Engineer: The target is a FAS1-like dehydratase domain-containing protein from bacteria.

Target sequence: MNDDIPDAAFKLIGVEKRREYLVTKKDIRRFAQAIGDPNPLYYDEEYAKGTRFKSIVAPPLFGQAFGFEDVPPEQLQLDGSPIEAAIPIPARKLVGGGSVFENFIRFKPGDKIIVQSKITDIYTKQGKRGRLYFIVHETCFYKQMNELAAREVTTFIKRR

Starting minibinder: MNRDALLEAAKKYFEEQGESVDDLRRQVQRLAQKDDDEEGEDNQTYKLSFIIRLYIIVNFLLSQ

In silico complex, binder last:
């Protein structure tokens, strides 16, 4: 049985995907509700005018709301990625991972965001319950004029 | 798989990982409080377990 990473999986490293997203007050409000944050900065325009932002801004983790492909839910994998982005490795059980999310510039309603993502690495390690497969994914969020507003590096850990 | 199926799969995964939904909600709320405490800062870095990341995504999808 060959547990090595197939050539087809290695060919996915470095392949960039790009899409656009328009930030709205509605999405900001719903994301703040989803994380349970009642801060009026996300809901109340008059309150937000009095802050250093002078407007409603999204919570720092807002990129989570649109870091995945815009596909119907039936096409999403458990990790939130599209089924068509499935990596051809001999492992499907998600057993761990984590991410580092950096926010450099807050998103505001009306921002057009370029979301650019790629797999940067795929590798294996021997674990106690068999071979572990590590997939490292990078997503960058650009505002107008190619300003980097946020970046997320996520590692997914899968096994047989 | 529709929206309900994704939610059920995620709930099963949370249970398999030994995490209660209430604990996940509280962890996310602590992250939100950190944001409030650091309101004046532009450059913020967050380290998220995959299970917390999944929880945030699922809750947002359900809010649509």

Analyst: All structures and binding changes here are computed predictions, not measurements.

Engineer: Binder Glu16, in the first helix, has no steady target contact. Is glutamate 16 to lysine something I'd regret ordering?

Analyst: Probably; predicted binding gets worse. Lys16 only grazes target Asp79, while binder Tyr13 and Leu54 lose their packing against target Leu78. The charge reversal may unsettle that hydrophobic patch.

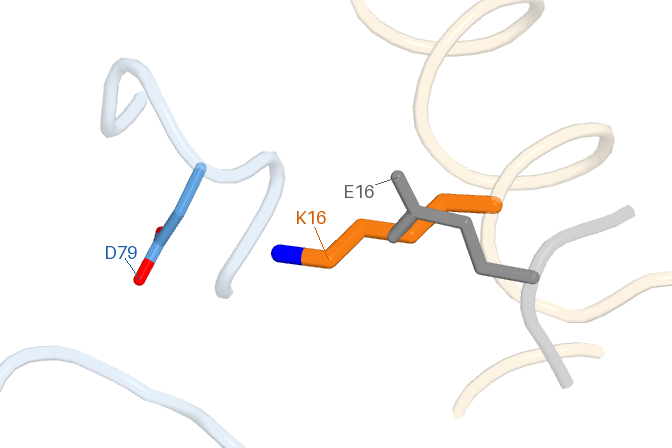
Glutamate 16 to lysine, with the old side chain gray, the new one orange and target Asp79 blue. Throughout, dashed lines are the polar contacts of just the one model drawn; the text follows the consensus of the predictions, so the two can differ.

Engineer: Binder Leu6 brushes target Leu76 and Gln77. With leucine 6 to glutamate, does the binder hold on any differently?

Analyst: Yes, its predicted hold weakens. Glu6 rests against target Pro73 but sits close to target Glu74, so repulsion between the acids is a likely cause.

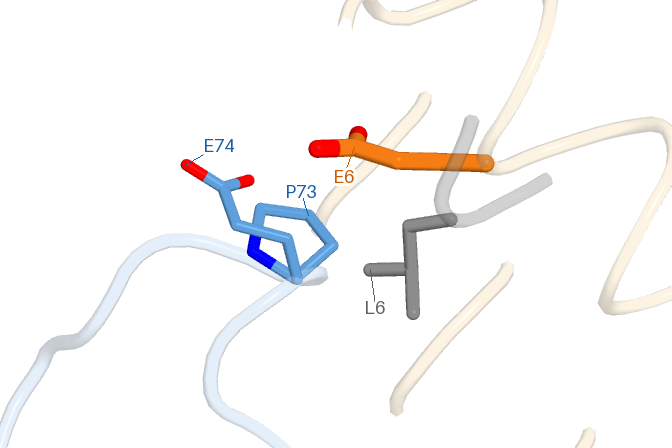
Leucine 6 to glutamate near target Pro73 and Glu74, with the old binder overlaid on the new pose.

Engineer: Binder Gln29 skims target Ile35 and Gly36, binder Leu48 lies against target Leu61 and Gln64, and binder Phe50 covers target Leu94, Gly96, Gly97 and Phe156. If we combine glutamine 29 to alanine, leucine 48 to serine and phenylalanine 50 to tyrosine, do we lose affinity?

Analyst: Yes, predicted affinity falls. Ser48 keeps the backbone hydrogen bond to target Ser99 but loses leucine's packing. Tyr50 trades target Phe156 for Val95, and Ala29 touches little. Lost packing could explain it, though no substitution is isolated.

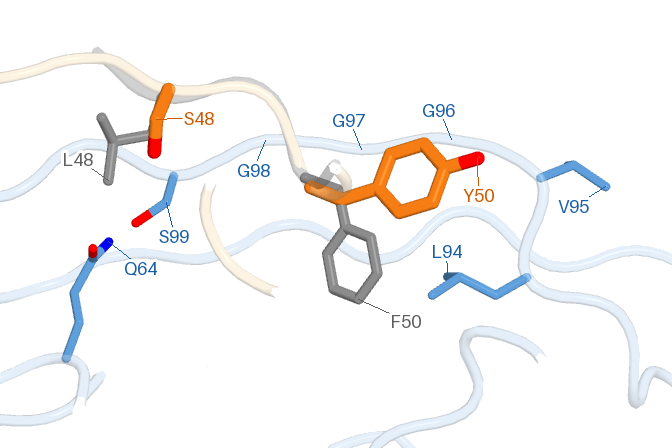
Phenylalanine 50 to tyrosine and leucine 48 to serine, with target Gln64 and Leu94 through Ser99.

Engineer: Binder Leu61 leans on target Phe68. Would I regret leucine 61 to phenylalanine, together with glutamine 29 to methionine and phenylalanine 50 to glutamine?

Analyst: Probably; this mutant is predicted to bind worse. Met29 gains target Gly36 and Asp37, but Phe61 leaves target Phe68. Gln50 hydrogen-bonds to the target's Thr155 backbone while losing its Leu94 and Gly96. The new contacts may not repay the lost hydrophobic ones.

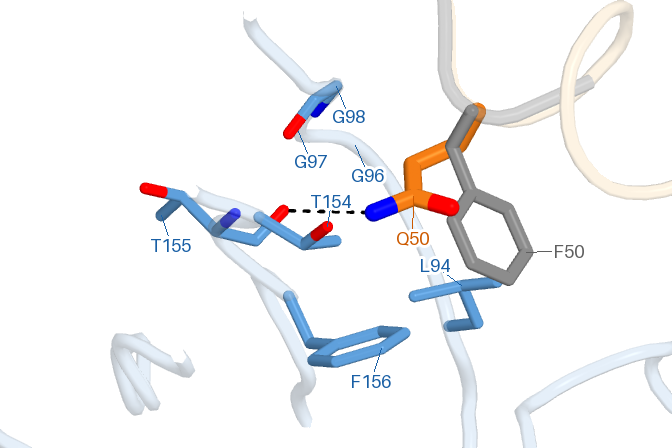
Phenylalanine 50 to glutamine among target Leu94, Gly97, Thr155 and Phe156.

Engineer: Binder Phe60 nestles against target Arg30, Phe31 and Ala65. Does phenylalanine 60 to isoleucine change the hold?

Analyst: Yes, the modelled hold loosens. Ile60 keeps target Phe31 and Ala65 but misses Arg30, and binder Asn59 loses its hydrogen bond to target Ala34. The site seems to need a ring's reach.

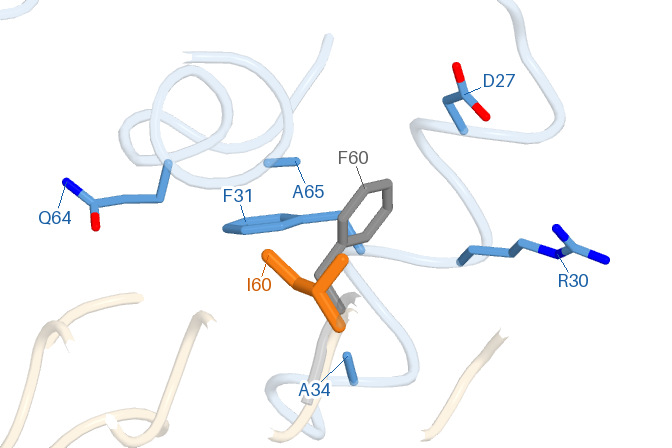
Phenylalanine 60 to isoleucine beside target Arg30, Phe31 and Ala65.

Engineer: Back to binder Leu48, against target Leu61 and Gln64. If we make leucine 48 to glutamine alone, do we lose affinity?

Analyst: Yes, computed affinity falls, although Gln48 hydrogen-bonds to target Gln64 and Ser99. Those bonds may not cover the cost of stripping water from an amide. A hydrophobic preference would also fit the serine mutant.

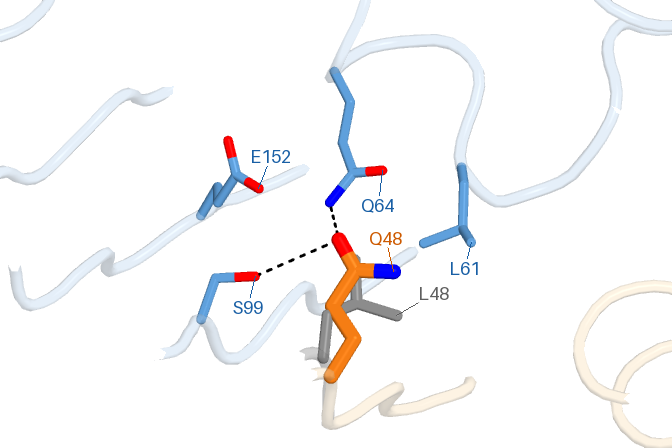
Leucine 48 to glutamine near target Leu61, Gln64 and Ser99.

Engineer: Binder Tyr46 sits on target Pro60 and Leu61, its backbone paired with target Phe101. Would I regret ordering tyrosine 46 to phenylalanine?

Analyst: Not really; predicted binding is about the same. Phe46 keeps those contacts, suggesting the hydroxyl is dispensable. The starting design remains the running best.

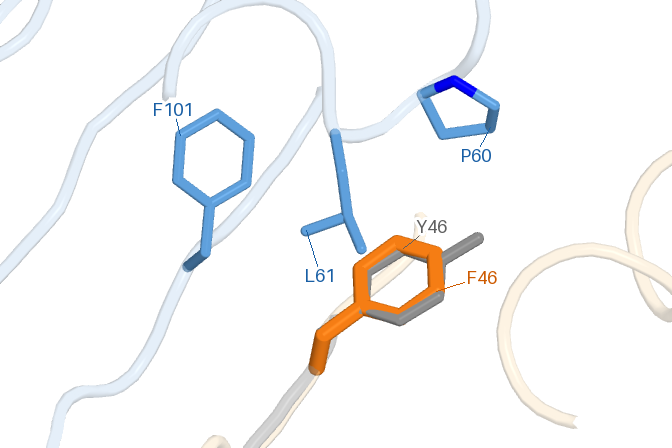
Tyrosine 46 to phenylalanine with target Pro60, Leu61 and Phe101.

Engineer: Binder Ile56, in the third helix, meets target Phe31 and Ile35. With isoleucine 56 to threonine, is the hold any different?

Analyst: Yes, it is predicted to be far weaker. The mutant cannot be placed reliably, so its contacts are unknown. A smaller, polar side chain probably suits that greasy patch poorly.

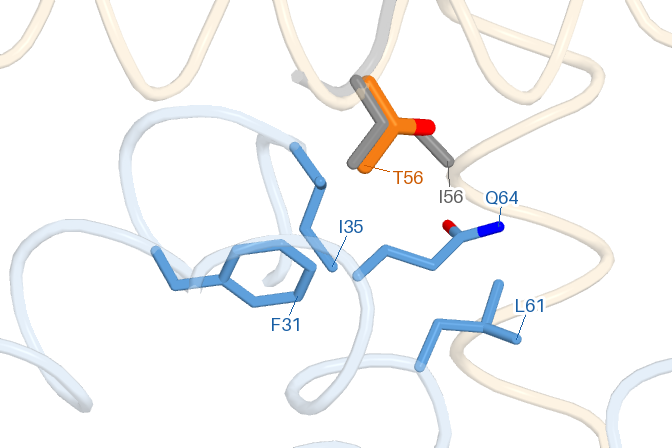
Isoleucine 56 to threonine, shown with target Phe31 and Ile35.

Engineer: Binder Asn59 touches target Ala34 and hydrogen-bonds to its backbone. Does asparagine 59 to tyrosine cost affinity?

Analyst: Yes, predicted affinity falls sharply, and no dependable bound arrangement emerges. Tyrosine may be too bulky to fit where the short amide makes its bond.

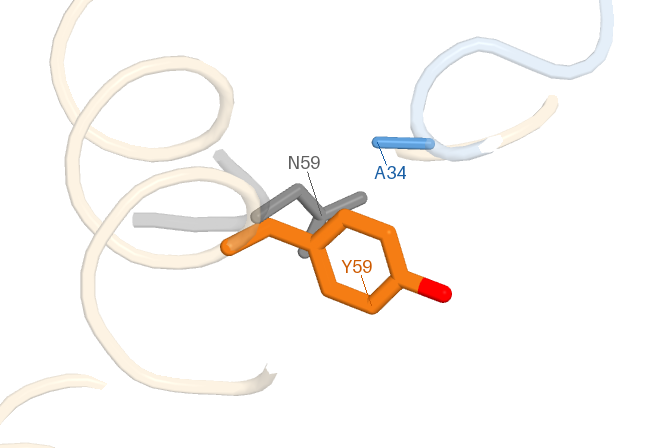
Asparagine 59 to tyrosine, shown with target Ala34.

Engineer: Binder Asp42, in a loop, forms a salt bridge with target Arg52. Is aspartate 42 to glutamine an order I'd regret?

Analyst: Probably; predicted binding gets far worse, and the binder's placement becomes uncertain. Neutral glutamine cannot form that bridge, which may anchor the loop leading into the binder's strand.

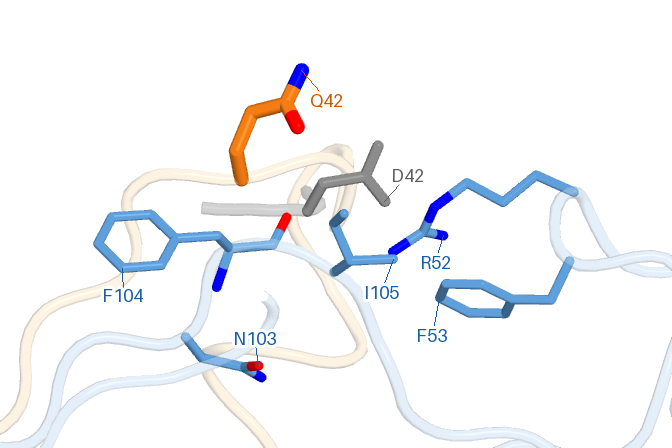
Aspartate 42 to glutamine, shown with target Arg52, Phe53 and Asn103.

Engineer: Binder Lys47, on that strand, only grazes target Ser99 and Val100. If we swap in lysine 47 to glutamate, does the hold change?

Analyst: Yes, it is predicted to hold on better, and this mutant becomes the running best. Glu47 grazes the same residues, so its own contacts don't explain the gain. Elsewhere, binder Leu6, Ile57 and Phe60 pick up target Phe68, Gly67 and Asp27, respectively.

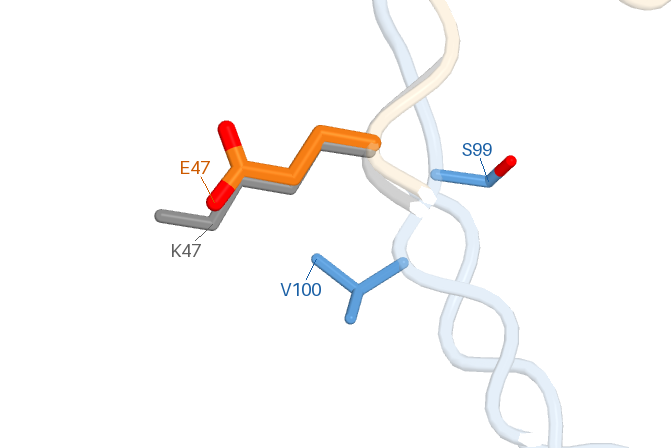
Lysine 47 to glutamate beside target Ser99 and Val100.

Engineer: Binder Asp35 touches target Pro60 near the like-charged target Asp37, and binder Gln64 brushes target Arg30. Do we lose affinity with aspartate 35 to isoleucine, glutamine 64 to proline and, again, tyrosine 46 to phenylalanine?

Analyst: No, we gain predicted affinity, and all three join Glu47 in the running best. Binder Ile35 keeps target Pro60 without the charge clash, Phe46 keeps its contacts, and Pro64 makes a backbone hydrogen bond to target Arg29. Binder Leu31 also gains target Leu61. Relieved repulsion is plausible, but the credit can't be divided.

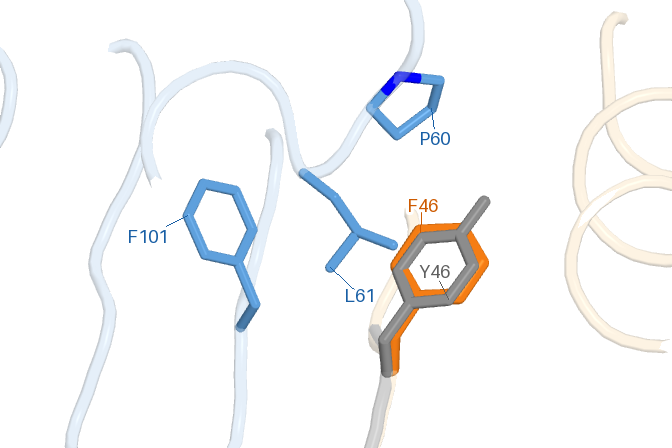
Tyrosine 46 to phenylalanine against target Pro60, Leu61 and Phe101.

Engineer: Binder Phe46 now contacts target Pro60, Leu61 and Phe101. Would I regret reverting phenylalanine 46 to tyrosine?

Analyst: Not really; expected binding hardly moves. Tyrosine makes the same contacts, so the previous gain probably comes from binder position 35, 64 or both. The running best keeps Phe46.

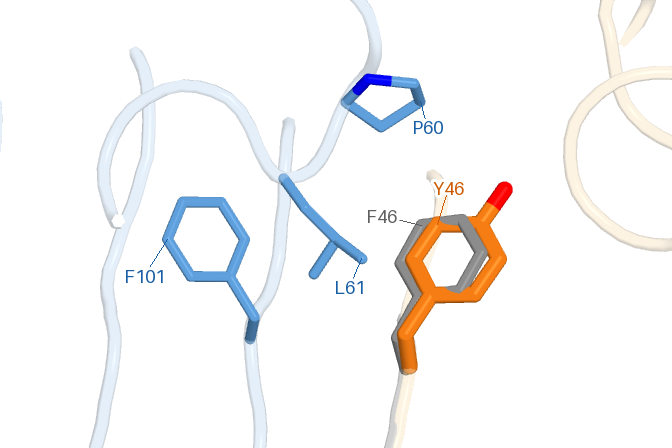
Phenylalanine 46 to tyrosine against target Pro60, Leu61 and Phe101.

Engineer: Binder Arg53 forms a salt bridge with target Glu152. Does arginine 53 to alanine alter the hold?

Analyst: Not really; the predicted hold is much as before. Ala53 loses the bridge and merely skims target Gln64, so that charge pair seems to add little. Arg53 stays in the running best.

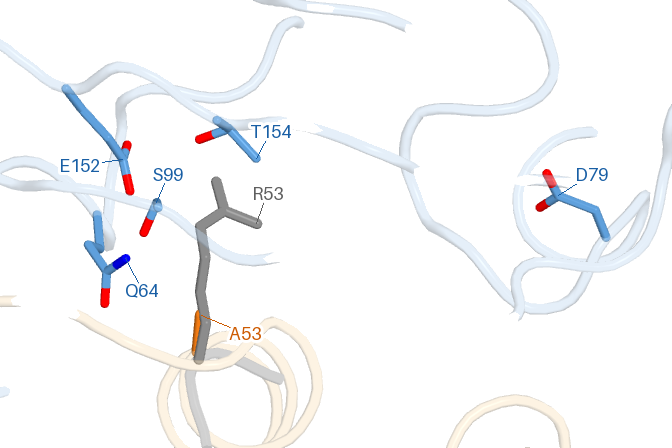
Arginine 53 to alanine near target Gln64, Glu152 and Thr154.

Engineer: Binder Glu39 contacts target Asn39, Arg52 and Phe53, while binder Phe60 meets target Asp27, Arg30, Phe31 and Ala65. With glutamate 39 to leucine, phenylalanine 60 to tyrosine and arginine 53 to alanine, do we lose affinity?

Analyst: No, predicted affinity is about level, and the running best stands. Leu39 keeps the backbone bond to target Arg52 but exchanges target Asn39 and Phe53 for Leu41. Tyr60 preserves the ring's packing and hydrogen-bonds to target Asp27, while Ala53 again drops the bridge. These changes may be harmless individually or may cancel.

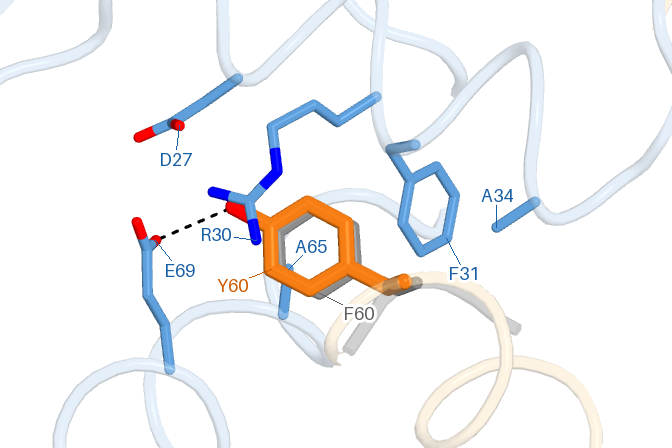
Phenylalanine 60 to tyrosine among target Asp27, Arg30, Phe31 and Ala65.

Engineer: In the running best, binder Leu6 has no consistent target contact. Is leucine 6 to phenylalanine something I'd regret?

Analyst: No, it improves predicted binding and joins the running best. Phe6 reaches target Phe68, Leu76, Gln77 and Leu78, and binder Met1 settles against target Leu76, Gln77 and Ile83. The ring likely fills a largely hydrophobic patch that leucine underfills and glutamate suits poorly.

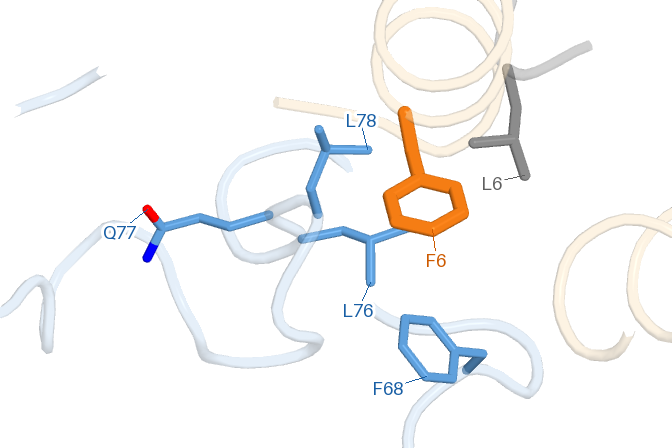
Leucine 6 to phenylalanine with target Phe68, Leu76, Gln77 and Leu78, the old binder overlaid on the new pose.

Engineer: Binder Ala10 lightly touches target Leu78. With alanine 10 to glycine, does the binder hold on differently?

Analyst: Yes, its predicted grip weakens. Gly10 still brushes that leucine, but binder Met1 loses target Leu76 and Ile83, and binder Asn2 loses its backbone bond to target Pro73. Flexible glycine may loosen the first helix, so Ala10's value is probably structural.

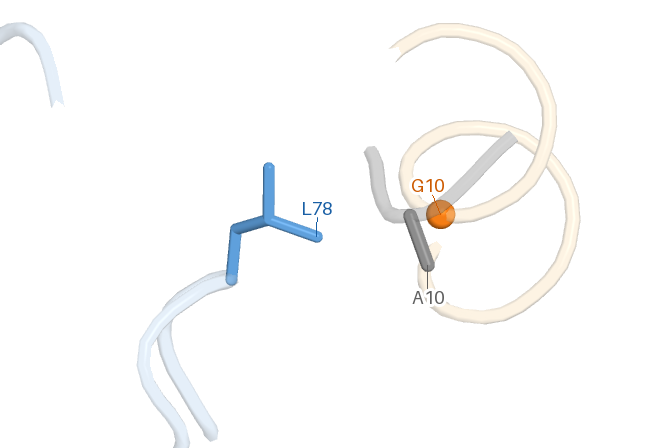
Alanine 10 to glycine beside target Leu78.

Engineer: Binder Asn43 skims target Asn103 and Phe104, and binder Arg53 now touches target Gln64 and Thr154 besides bridging to Glu152. If we combine asparagine 43 to arginine, arginine 53 to lysine and alanine 10 to glycine, do we lose affinity?

Analyst: Yes, predicted affinity falls steeply, and the binder sits differently. Arg43 lies against target Val100 and forms a salt bridge with target Glu102, while Gly10 and Lys53 have no steady contacts. Glycine probably contributes, given its effect alone, but the further loss can't be assigned to one substitution.

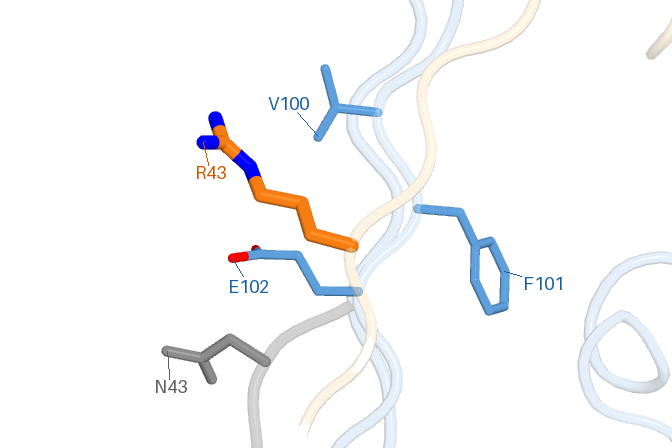
Asparagine 43 to arginine with target Val100, Phe101 and Glu102, the old binder overlaid on the new pose.

Engineer: Which design is best overall?

Analyst: The one combining leucine 6 to phenylalanine, aspartate 35 to isoleucine, tyrosine 46 to phenylalanine, lysine 47 to glutamate and glutamine 64 to proline. It is predicted to bind far better than the start, with a confidently modelled interface.

Final sequence: MNRDAFLEAAKKYFEEQGESVDDLRRQVQRLAQKIDDEEGEDNQTFELSFIIRLYIIVNFLLSP

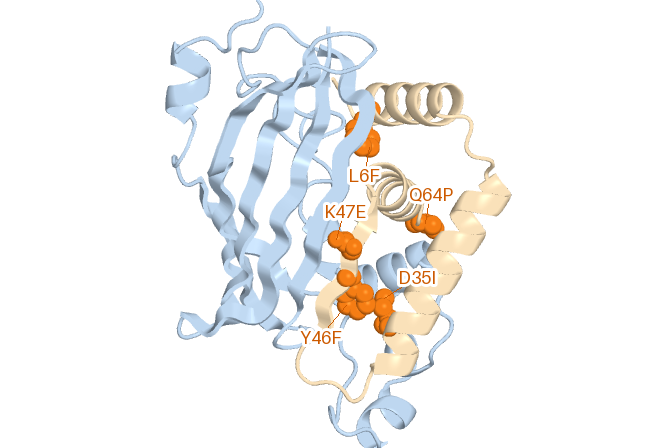
The final complex, with the target pale blue, the binder pale orange and side chains that differ from the start as orange spheres.

Engineer: What does this target want from a binder?

Analyst: The predictions favor backbone pairing from binder positions 44, 46, 48 and 50 to target Asn103, Phe101, Ser99 and Gly97, with hydrophobic packing alongside. That means either aromatic ring at 46, leucine at 48 and probably phenylalanine at 50, though that position only changes in combinations. Glutamate beats lysine at 47, for unclear reasons.

Against the target helix bearing Phe31 and Ala34, they favor binder Ile56, the short amide of Asn59 and an aromatic residue at 60. Binder Phe6 suits the target's loop around Leu76 and Leu78. Binder Asp42 should keep its bridge to target Arg52, whereas binder Arg53's bridge appears optional. Binder Ile35 and Pro64 are favored together.

The predictions argue against an acid at binder position 6, glycine at 10, lysine at 16, polar side chains at 48 or 56, and a bulky ring at 59.